Q: The target is a putative bacterial oligosaccharide deacetylase, and the binder a 63-residue minibinder.

Target: MKGQEFIAGTMFRLIRKMYRIWKSIPMHVMGTITHVSTSDMVAALTFDDGPDPVFTPLLLVILEKYNVHATFFMIGKAAEQHPDLVQKIAQGGHAIGNHSWDHPSFPSITGRERRKQIRASAKAVAPYGQKLFRPPYGHQTVASRIDAILLRYKVIAWDMNACDWEKHDAQWMANRLINRLKPGSIILLHDTLWDIMEKDAKDRVPVLEALDIFLEKVSRQFRFVTIPELLRRGRVQKQNWYVKDHNDW

Starting design: MSPDLRRRLRRAIERNQRYLRFPGVAESLIFILESGKASERVLAMLRRLLRDAKARYERERRR

The predicted pose of the binder on its target:
Amino acid sequence: MKGQEFIAGTMFRLIRKMYRIWKSIPMHVMGTITHVSTSDMVAALTFDDGPDPVFTPLLLVILEKYNVHATFFMIGKAAEQHPDLVQKIAQGGHAIGNHSWDHPSFPSITGRERRKQIRASAKAVAPYGQKLFRPPYGHQTVASRIDAILLRYKVIAWDMNACDWEKHDAQWMANRLINRLKPGSIILLHDTLWDIMEKDAKDRVPVLEALDIFLEKVSRQFRFVTIPELLRRGRVQKQNWYVKDHNDW
Amino acid sequence: MSPDLRRRLRRAIERNQRYLRFPGVAESLIFILESGKASERVLAMLRRLLRDAKARYERERRR
């Protein structure tokens, strides 16, 4: 009998059990989607920070050229300013997701403010928005993931990108995409940049040219589908998607 | 962009709109033009995409 350590041992065991329970729930409930596991030759193009009145329509012409569909994680403030573009994107068979109202780092704001951000963006794209959320900057904590999940959002990240927020020429970005493309990939691109760290990246023509090169190379072998369709085509893969808090990336 | 160039591009888009298959794409291109915000690089890319669409349409009709 362990009566003499009952209070201390029981409290430590309870704390450890609560911690283990808390840690074991997260992946299939709270995990962030990065890709799907599938043998189907499918992938999802995703575009953050739009809509933009110049670059988003130009992007739509490229997507039509290759008969592909994509997913747009829109900033609510931008969507509110361009409701006719939101409607055109939805009517073109593309999916619309949520990228917050005005693109704050979610770890740096309160839960009340996070929920307000998500709801305001959802209103701006209604009735076309899907329950798909991508955190601004990819920044999230357990608390911010809970806020998104409680509002019934799937949290979507990516498994490849073109580094299109940096200055690169079109061929370099296209080669990066070609070399990384796999069945089930989720591709991060930006039709515009809300927060411009590199001034030369404000011009989106290079990434749109890169997309044209990429799709010309791969669109006969791969079908590009919306995120909702991609998630139905294979086993969803999730990660604990660590917060890039300043030092961890 | 001069008003004359804008008018010429608008007419070029309208003449080529049958090569664009999705509803509203020609209207989107006109929106870009009429925004007054399109750079010369955007306009050059727009002209290239219109040529590609025309070539594709004409290739598909040669049956």

How does the binder sit?

A: Its second and third helices cover a hydrophobic stretch of the target, including Val54, Pro57, Val61 and Ile62. Its third helix also forms salt bridges with target Lys65, Asp203 and Asp212, and its first loop meets target Glu64. All structures and binding effects here are computed predictions, not measurements. Mutations are in the binder, and the partners named belong to the target.

Q: Does changing methionine 45 to phenylalanine and leucine 49 to isoleucine tighten or loosen binding? Met45 rests against Ile62, Leu208 and Glu209, and Leu49 against Val61 and Ile62.

A: It is predicted to loosen it. Phe45 adds Leu58 and Val205, but Ile49 loses Ile62. The rigid ring or the branched isoleucine may fit less comfortably.

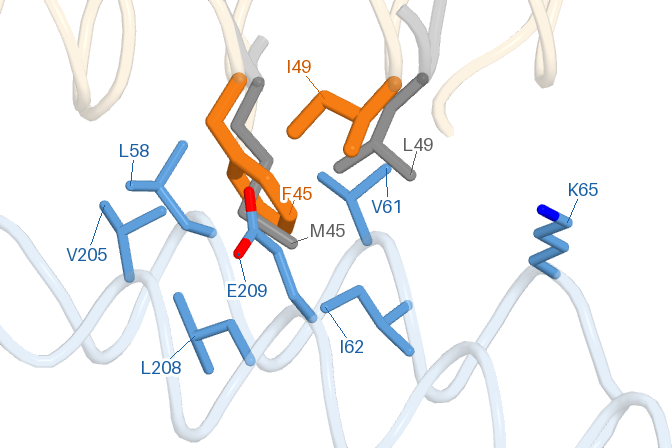
Methionine 45 to phenylalanine and leucine 49 to isoleucine near Leu58, Val61, Ile62 and Leu208, with old side chains gray, new ones orange and target residues blue. These views use one predicted model apiece and draw its polar contacts as dashes; only those that persist from model to model count as bonds in the text.

Q: Are glutamate 27 to isoleucine and phenylalanine 31 to isoleucine worth making? The originals only graze Lys88 and Pro53, respectively.

A: Not for binding; no change is expected. Neither isoleucine finds a steady partner, and in this pose there seems little to lose.

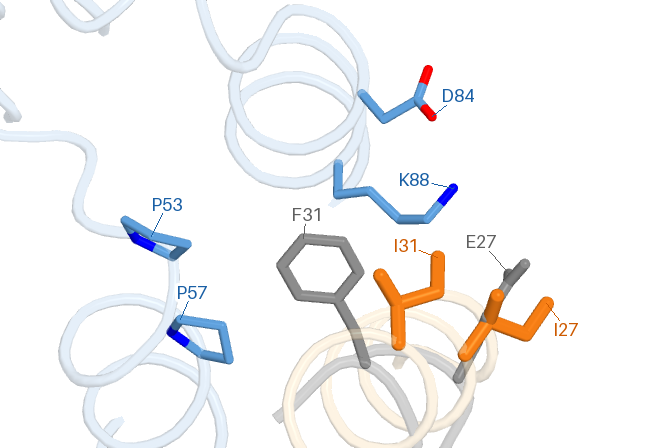
Glutamate 27 to isoleucine and phenylalanine 31 to isoleucine, with Pro53 and Lys88.

Q: Which way do leucine 20 to alanine and isoleucine 32 to valine push binding? Leu20 brushes Glu64, while Ile32 lies on Val54 and Pro57.

A: Sharply upward in the prediction, making this the parent for what follows. Ala20 has no steady contact, Val32 keeps only Val54, and binder Pro23 settles against Val61 and Glu64. The loop's repositioning may help, but the contacts do not clearly explain the gain.

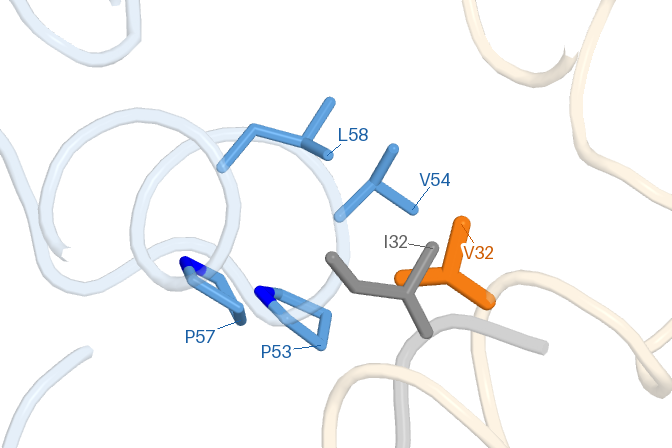
Isoleucine 32 to valine, with Val54 and Pro57.

Q: Rank phenylalanine 22 to aspartate plus valine 32 to isoleucine against the parent. Phe22 skims Glu64, and Val32 touches Val54.

A: The parent is predicted to bind far more strongly. Asp22 makes a backbone hydrogen bond with Glu64, Ile32 moves onto Pro57 and Leu58, and binder Pro23 loses its contacts. Placing a negative charge beside Glu64 may be costly.

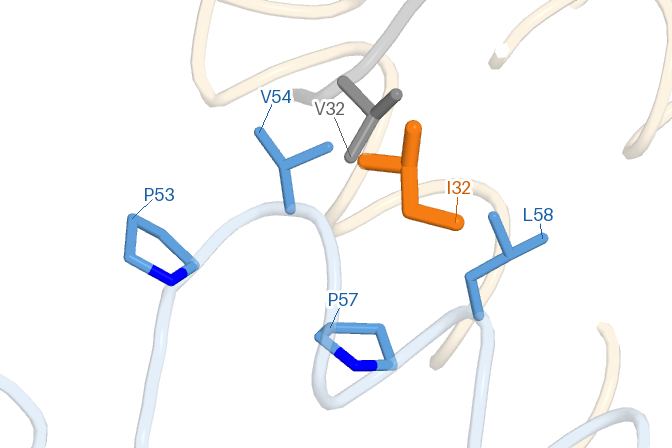
Valine 32 to isoleucine, with Val54, Pro57 and Leu58.

Q: Is leucine 46 to tyrosine with arginine 56 to lysine an improvement? Leu46 leans on Leu58, and Arg56 on Lys65.

A: No, it is a large predicted step backward. Tyr46 hydrogen-bonds to Leu58's backbone, Lys56 hardly reaches Lys65, and binder Pro23 disengages. Tyrosine's bulk or lysine's shorter reach could be responsible.

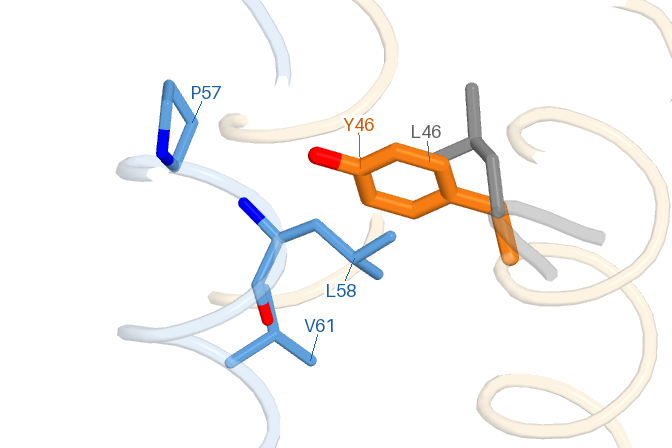
Leucine 46 to tyrosine, with Leu58 and Val61.

Q: How would you categorise leucine 29 to aspartate with arginine 41 to lysine? Leu29 touches Pro57; Arg41 pairs with Asp203 and lies along Val205 and Pro206.

A: Strongly affinity-reducing, by prediction. No reliable pose emerges. Aspartate brings charge to a hydrophobic surface, and lysine lacks arginine's broad hydrogen-bonding tip; either might matter.

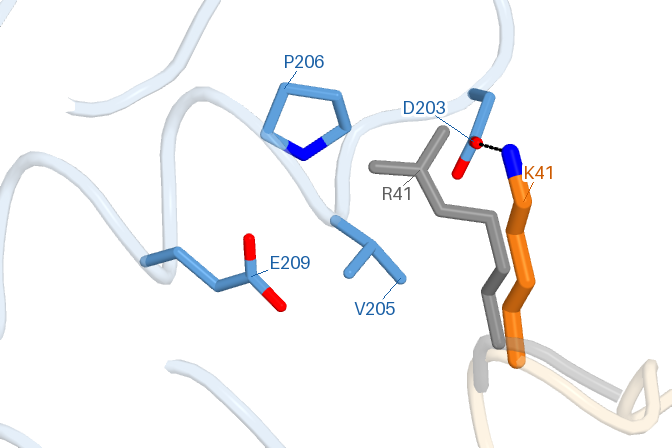
Arginine 41 to lysine, with Asp203, Val205 and Pro206.

Q: Would glycine 24 to asparagine with valine 32 to isoleucine bind more tightly or more loosely? Gly24 grazes Lys88, and Val32 sits on Val54.

A: More tightly, as modelled, and this becomes the parent. Asn24 still only grazes Lys88, while Ile32 covers Val54 and Pro57. Extra packing may help, but isoleucine was also in a losing candidate, so replacing the flexible glycine may matter too.

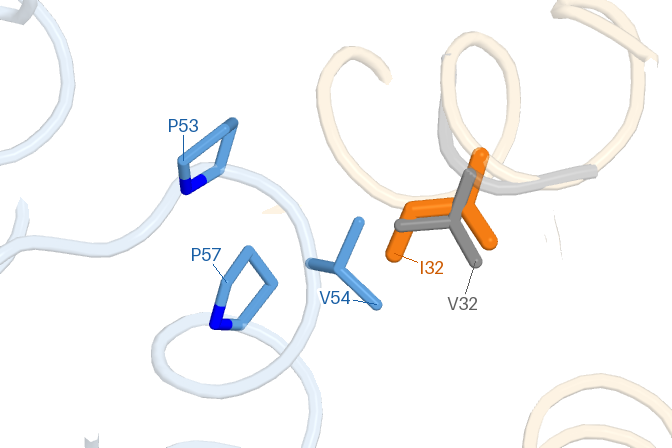
Valine 32 to isoleucine, with Pro53, Val54 and Pro57.

Q: What about alanine 20 to leucine and phenylalanine 22 to asparagine? Ala20 scarcely meets Glu64, and Phe22 now rests on Val61.

A: A gain is predicted, and both mutations join the parent. Leu20 covers Val61 and Glu64, while binder Arg21 and Asn22 make backbone hydrogen bonds with Glu64. Binder Asn24 now meets Lys88 and hydrogen-bonds to Gln91's backbone. Asparagine plausibly offers the bond that aspartate made, without the repulsion.

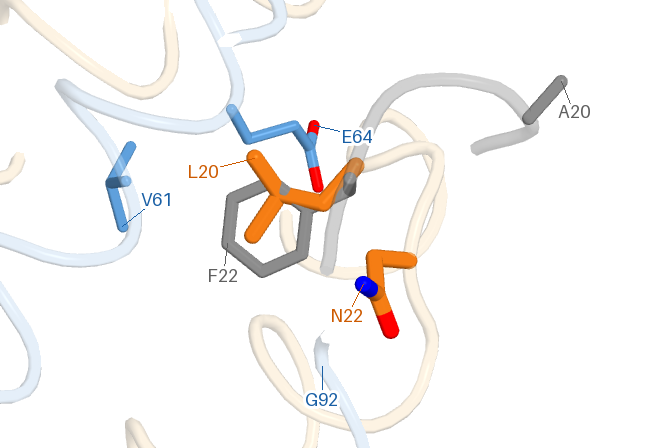
Alanine 20 to leucine and phenylalanine 22 to asparagine near Val61 and Glu64, with the old binder laid onto the new pose.

Q: Where do serine 28 to methionine and lysine 37 to tryptophan send binding? Ser28 touches Pro57, and Lys37 just reaches Val54.

A: Downward, the prediction says. Met28 adds Leu60, Leu85 and Lys88, and Trp37 spreads over target Asp52, Val54 and Phe55. Yet binder Asn24 loses Gln91, so the added bulk may nudge the helix aside.

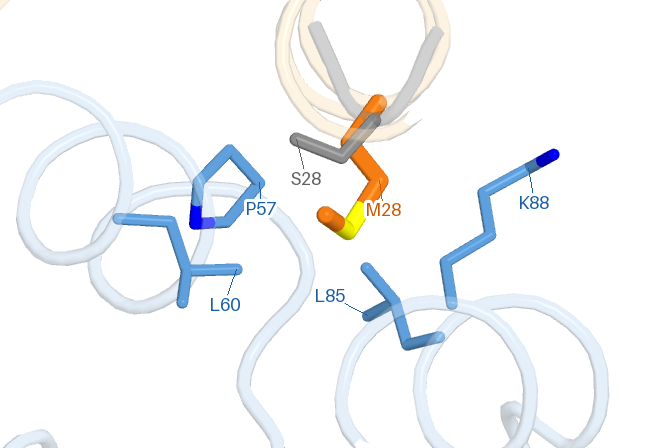
Serine 28 to methionine, with Pro57, Leu60, Leu85 and Lys88.

Q: Which is stronger, the parent or valine 25 to lysine with arginine 41 to glutamine? Val25 sits on Leu60 and Val61, and Arg41 pairs with Asp203.

A: The parent, by a wide predicted margin. The candidate has no dependable pose. Lysine puts charge against hydrophobic side chains, and glutamine cannot form the salt bridge; both could hurt.

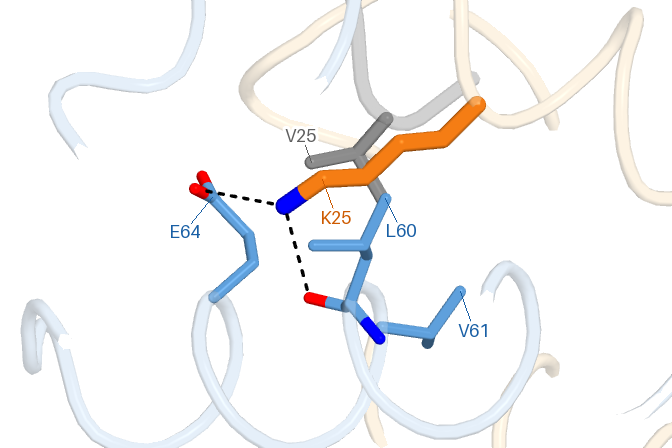
Valine 25 to lysine, with Leu60, Val61 and Glu64.

Q: Do phenylalanine 31 to glutamate and methionine 45 to phenylalanine improve on the parent? Phe31 now lies against Pro53, Asp84 and Leu85, and Met45 against Val205, Leu208 and Glu209.

A: No, predicted binding drops steeply. Glu31 holds no steady contact, while Phe45 adds Leu58 and Ile62. Position 31 tolerated isoleucine when barely engaged, but glutamate now removes real packing and may repel Asp84.

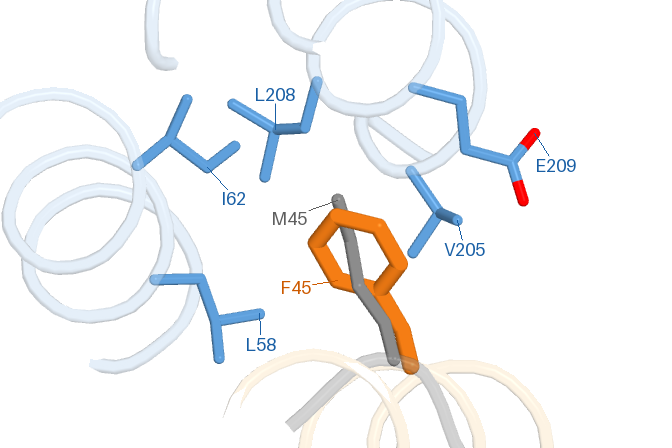
Methionine 45 to phenylalanine, with Leu58, Ile62, Val205 and Leu208.

Q: Classify phenylalanine 31 to glutamate paired with isoleucine 32 to valine. Phe31 has those same partners; Ile32 covers Val54, Pro57 and Leu58, with a backbone hydrogen bond to Pro53.

A: Markedly affinity-reducing in the prediction. Glu31 only skims Lys88, and Val32 loses Leu58 and the hydrogen bond. Glutamate is the likelier culprit, since valine once featured in a large gain.

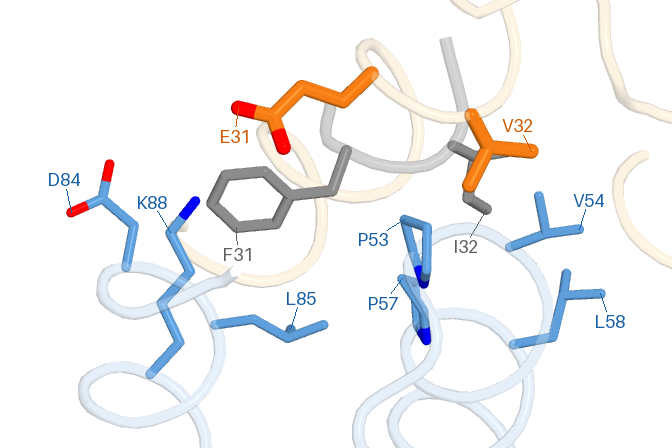
Phenylalanine 31 to glutamate and isoleucine 32 to valine, with Pro53, Leu58, Asp84 and Leu85.

Q: Tighter or looser with valine 25 to proline and serine 35 to phenylalanine? Val25 contacts Leu60 and Val61, and Ser35 contacts Pro53.

A: Much looser, as computed. Pro25 adds Glu64 and Phe35 adds His82, but binder Leu20 leaves Val61 and binder Val42 leaves Leu58. Either replacement may shift how the helices sit.

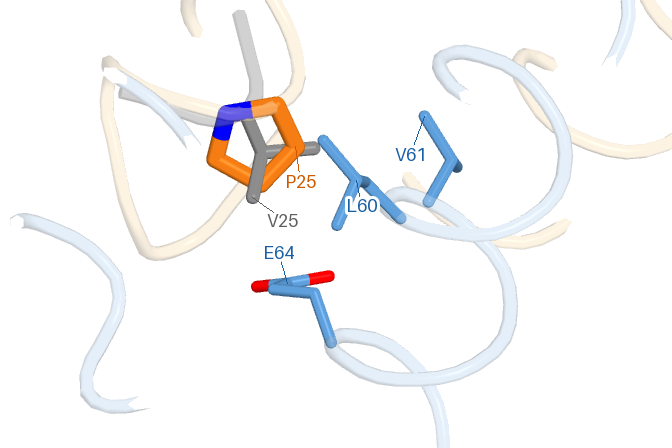
Valine 25 to proline, with Leu60, Val61 and Glu64.

Q: Is tyrosine 19 to arginine with arginine 56 to tyrosine worthwhile? Tyr19 brushes Glu64, and Arg56 now forms a salt bridge with it.

A: Probably not; binding is predicted to fall sharply, with no trustworthy pose. Tyrosine cannot replace that salt bridge, and losing Tyr19 might also disturb the binder's fold.

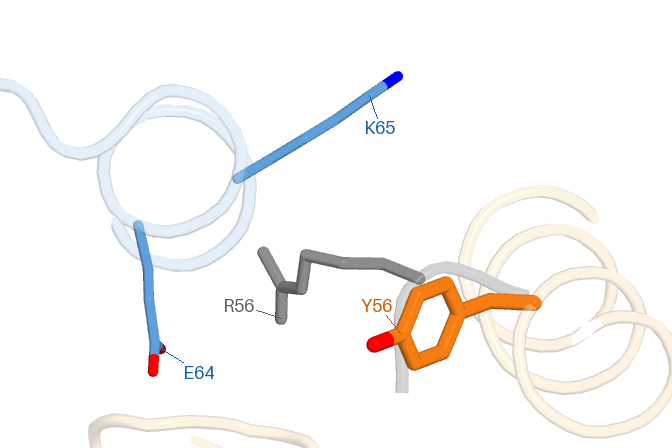
Arginine 56 to tyrosine, with Glu64 and Lys65.

Q: In which direction do leucine 20 to alanine and valine 25 to isoleucine move binding? Leu20 covers Val61 and Glu64; Val25 covers Leu60 and Val61.

A: Far downward, by prediction. Ala20 hardly reaches Glu64, Ile25 trades Val61 for Lys88, and binder Asn22 and Asn24 lose their hydrogen bonds. Alanine accompanied a gain earlier, so either the rearranged loop now needs leucine or isoleucine fits poorly.

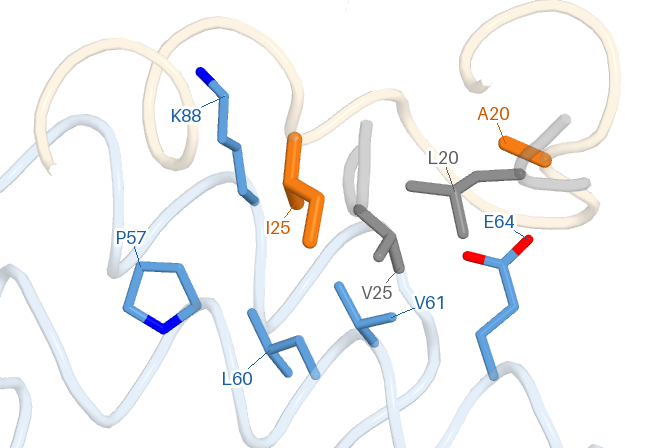
Leucine 20 to alanine and valine 25 to isoleucine, with Leu60, Val61, Glu64 and Lys88.

Q: How does glutamate 27 to aspartate with valine 42 to methionine rank? Glu27 now pairs with Lys88, and Val42 sits on Val54 and Leu58.

A: The parent appears far stronger in the prediction. Asp27 loses the salt bridge, probably being too short. Met42 adds Phe55 and Val205 but may crowd the interface, as binder Leu20 leaves Val61 and binder Asn24 leaves Gln91.

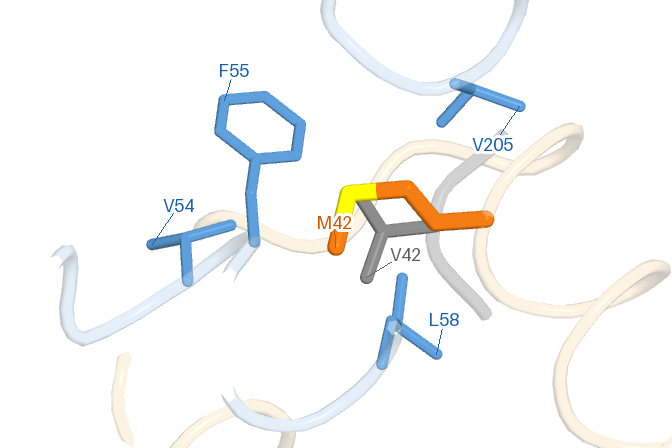
Valine 42 to methionine, with Val54, Phe55, Leu58 and Val205.

Q: Is valine 25 to isoleucine with arginine 56 to tyrosine an improvement? Val25 rests on Leu60 and Val61, and Arg56 pairs with Glu64.

A: No, a large loss is expected. Ile25 adds Glu64, Tyr56 has no steady partner, and binder Leu20 and Asn24 again lose Val61 and Gln91. Both mutations appeared in other losing pairs, so neither can be singled out.

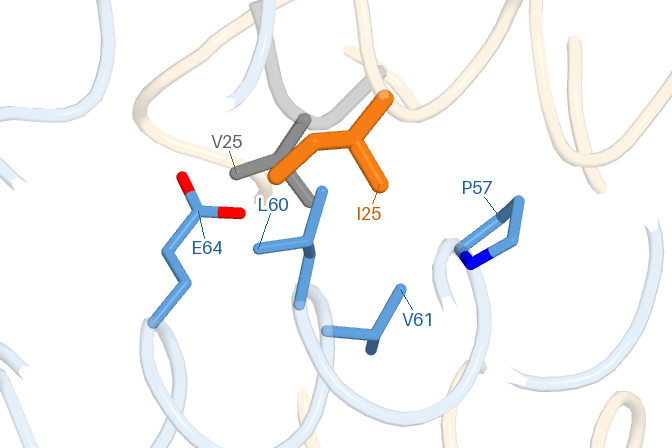
Valine 25 to isoleucine, with Leu60, Val61 and Glu64.

Q: Which design comes out best overall?

A: The eighth candidate, predicted to bind far better than the start, with a confidently modelled interface. Positions 20 and 32 return to their original residues, leaving only phenylalanine 22 to asparagine and glycine 24 to asparagine.

Final design: MSPDLRRRLRRAIERNQRYLRNPNVAESLIFILESGKASERVLAMLRRLLRDAKARYERERRR

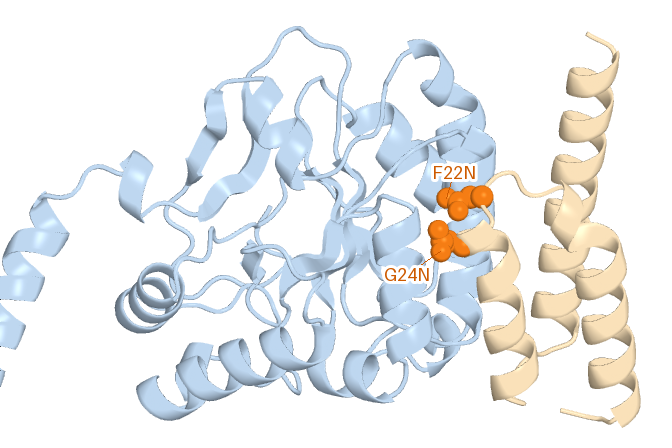
The final complex, target pale blue and binder pale orange, with side chains that differ from the start as orange spheres.

Q: What does this target want from a binder?

A: The predictions favor modest aliphatic side chains at binder positions 20, 25, 32, 42, 45, 46 and 49, covering the target's patch from Val54 to Ile62 and nearby Leu208, with phenylalanine at 31 against Pro53 and Leu85. They favor neutral asparagines at 22 and 24, reaching Glu64 and Gln91. Around the rim, they favor long charged side chains: binder Arg41 for Asp203, Arg56 for Glu64, and Glu27 for Lys88.

They disfavor charges on the hydrophobic patch, acids beside target Glu64 or Asp84, and extra bulk, which often adds contacts while displacing others. Because mutations come in pairs, each single-position preference remains an inference.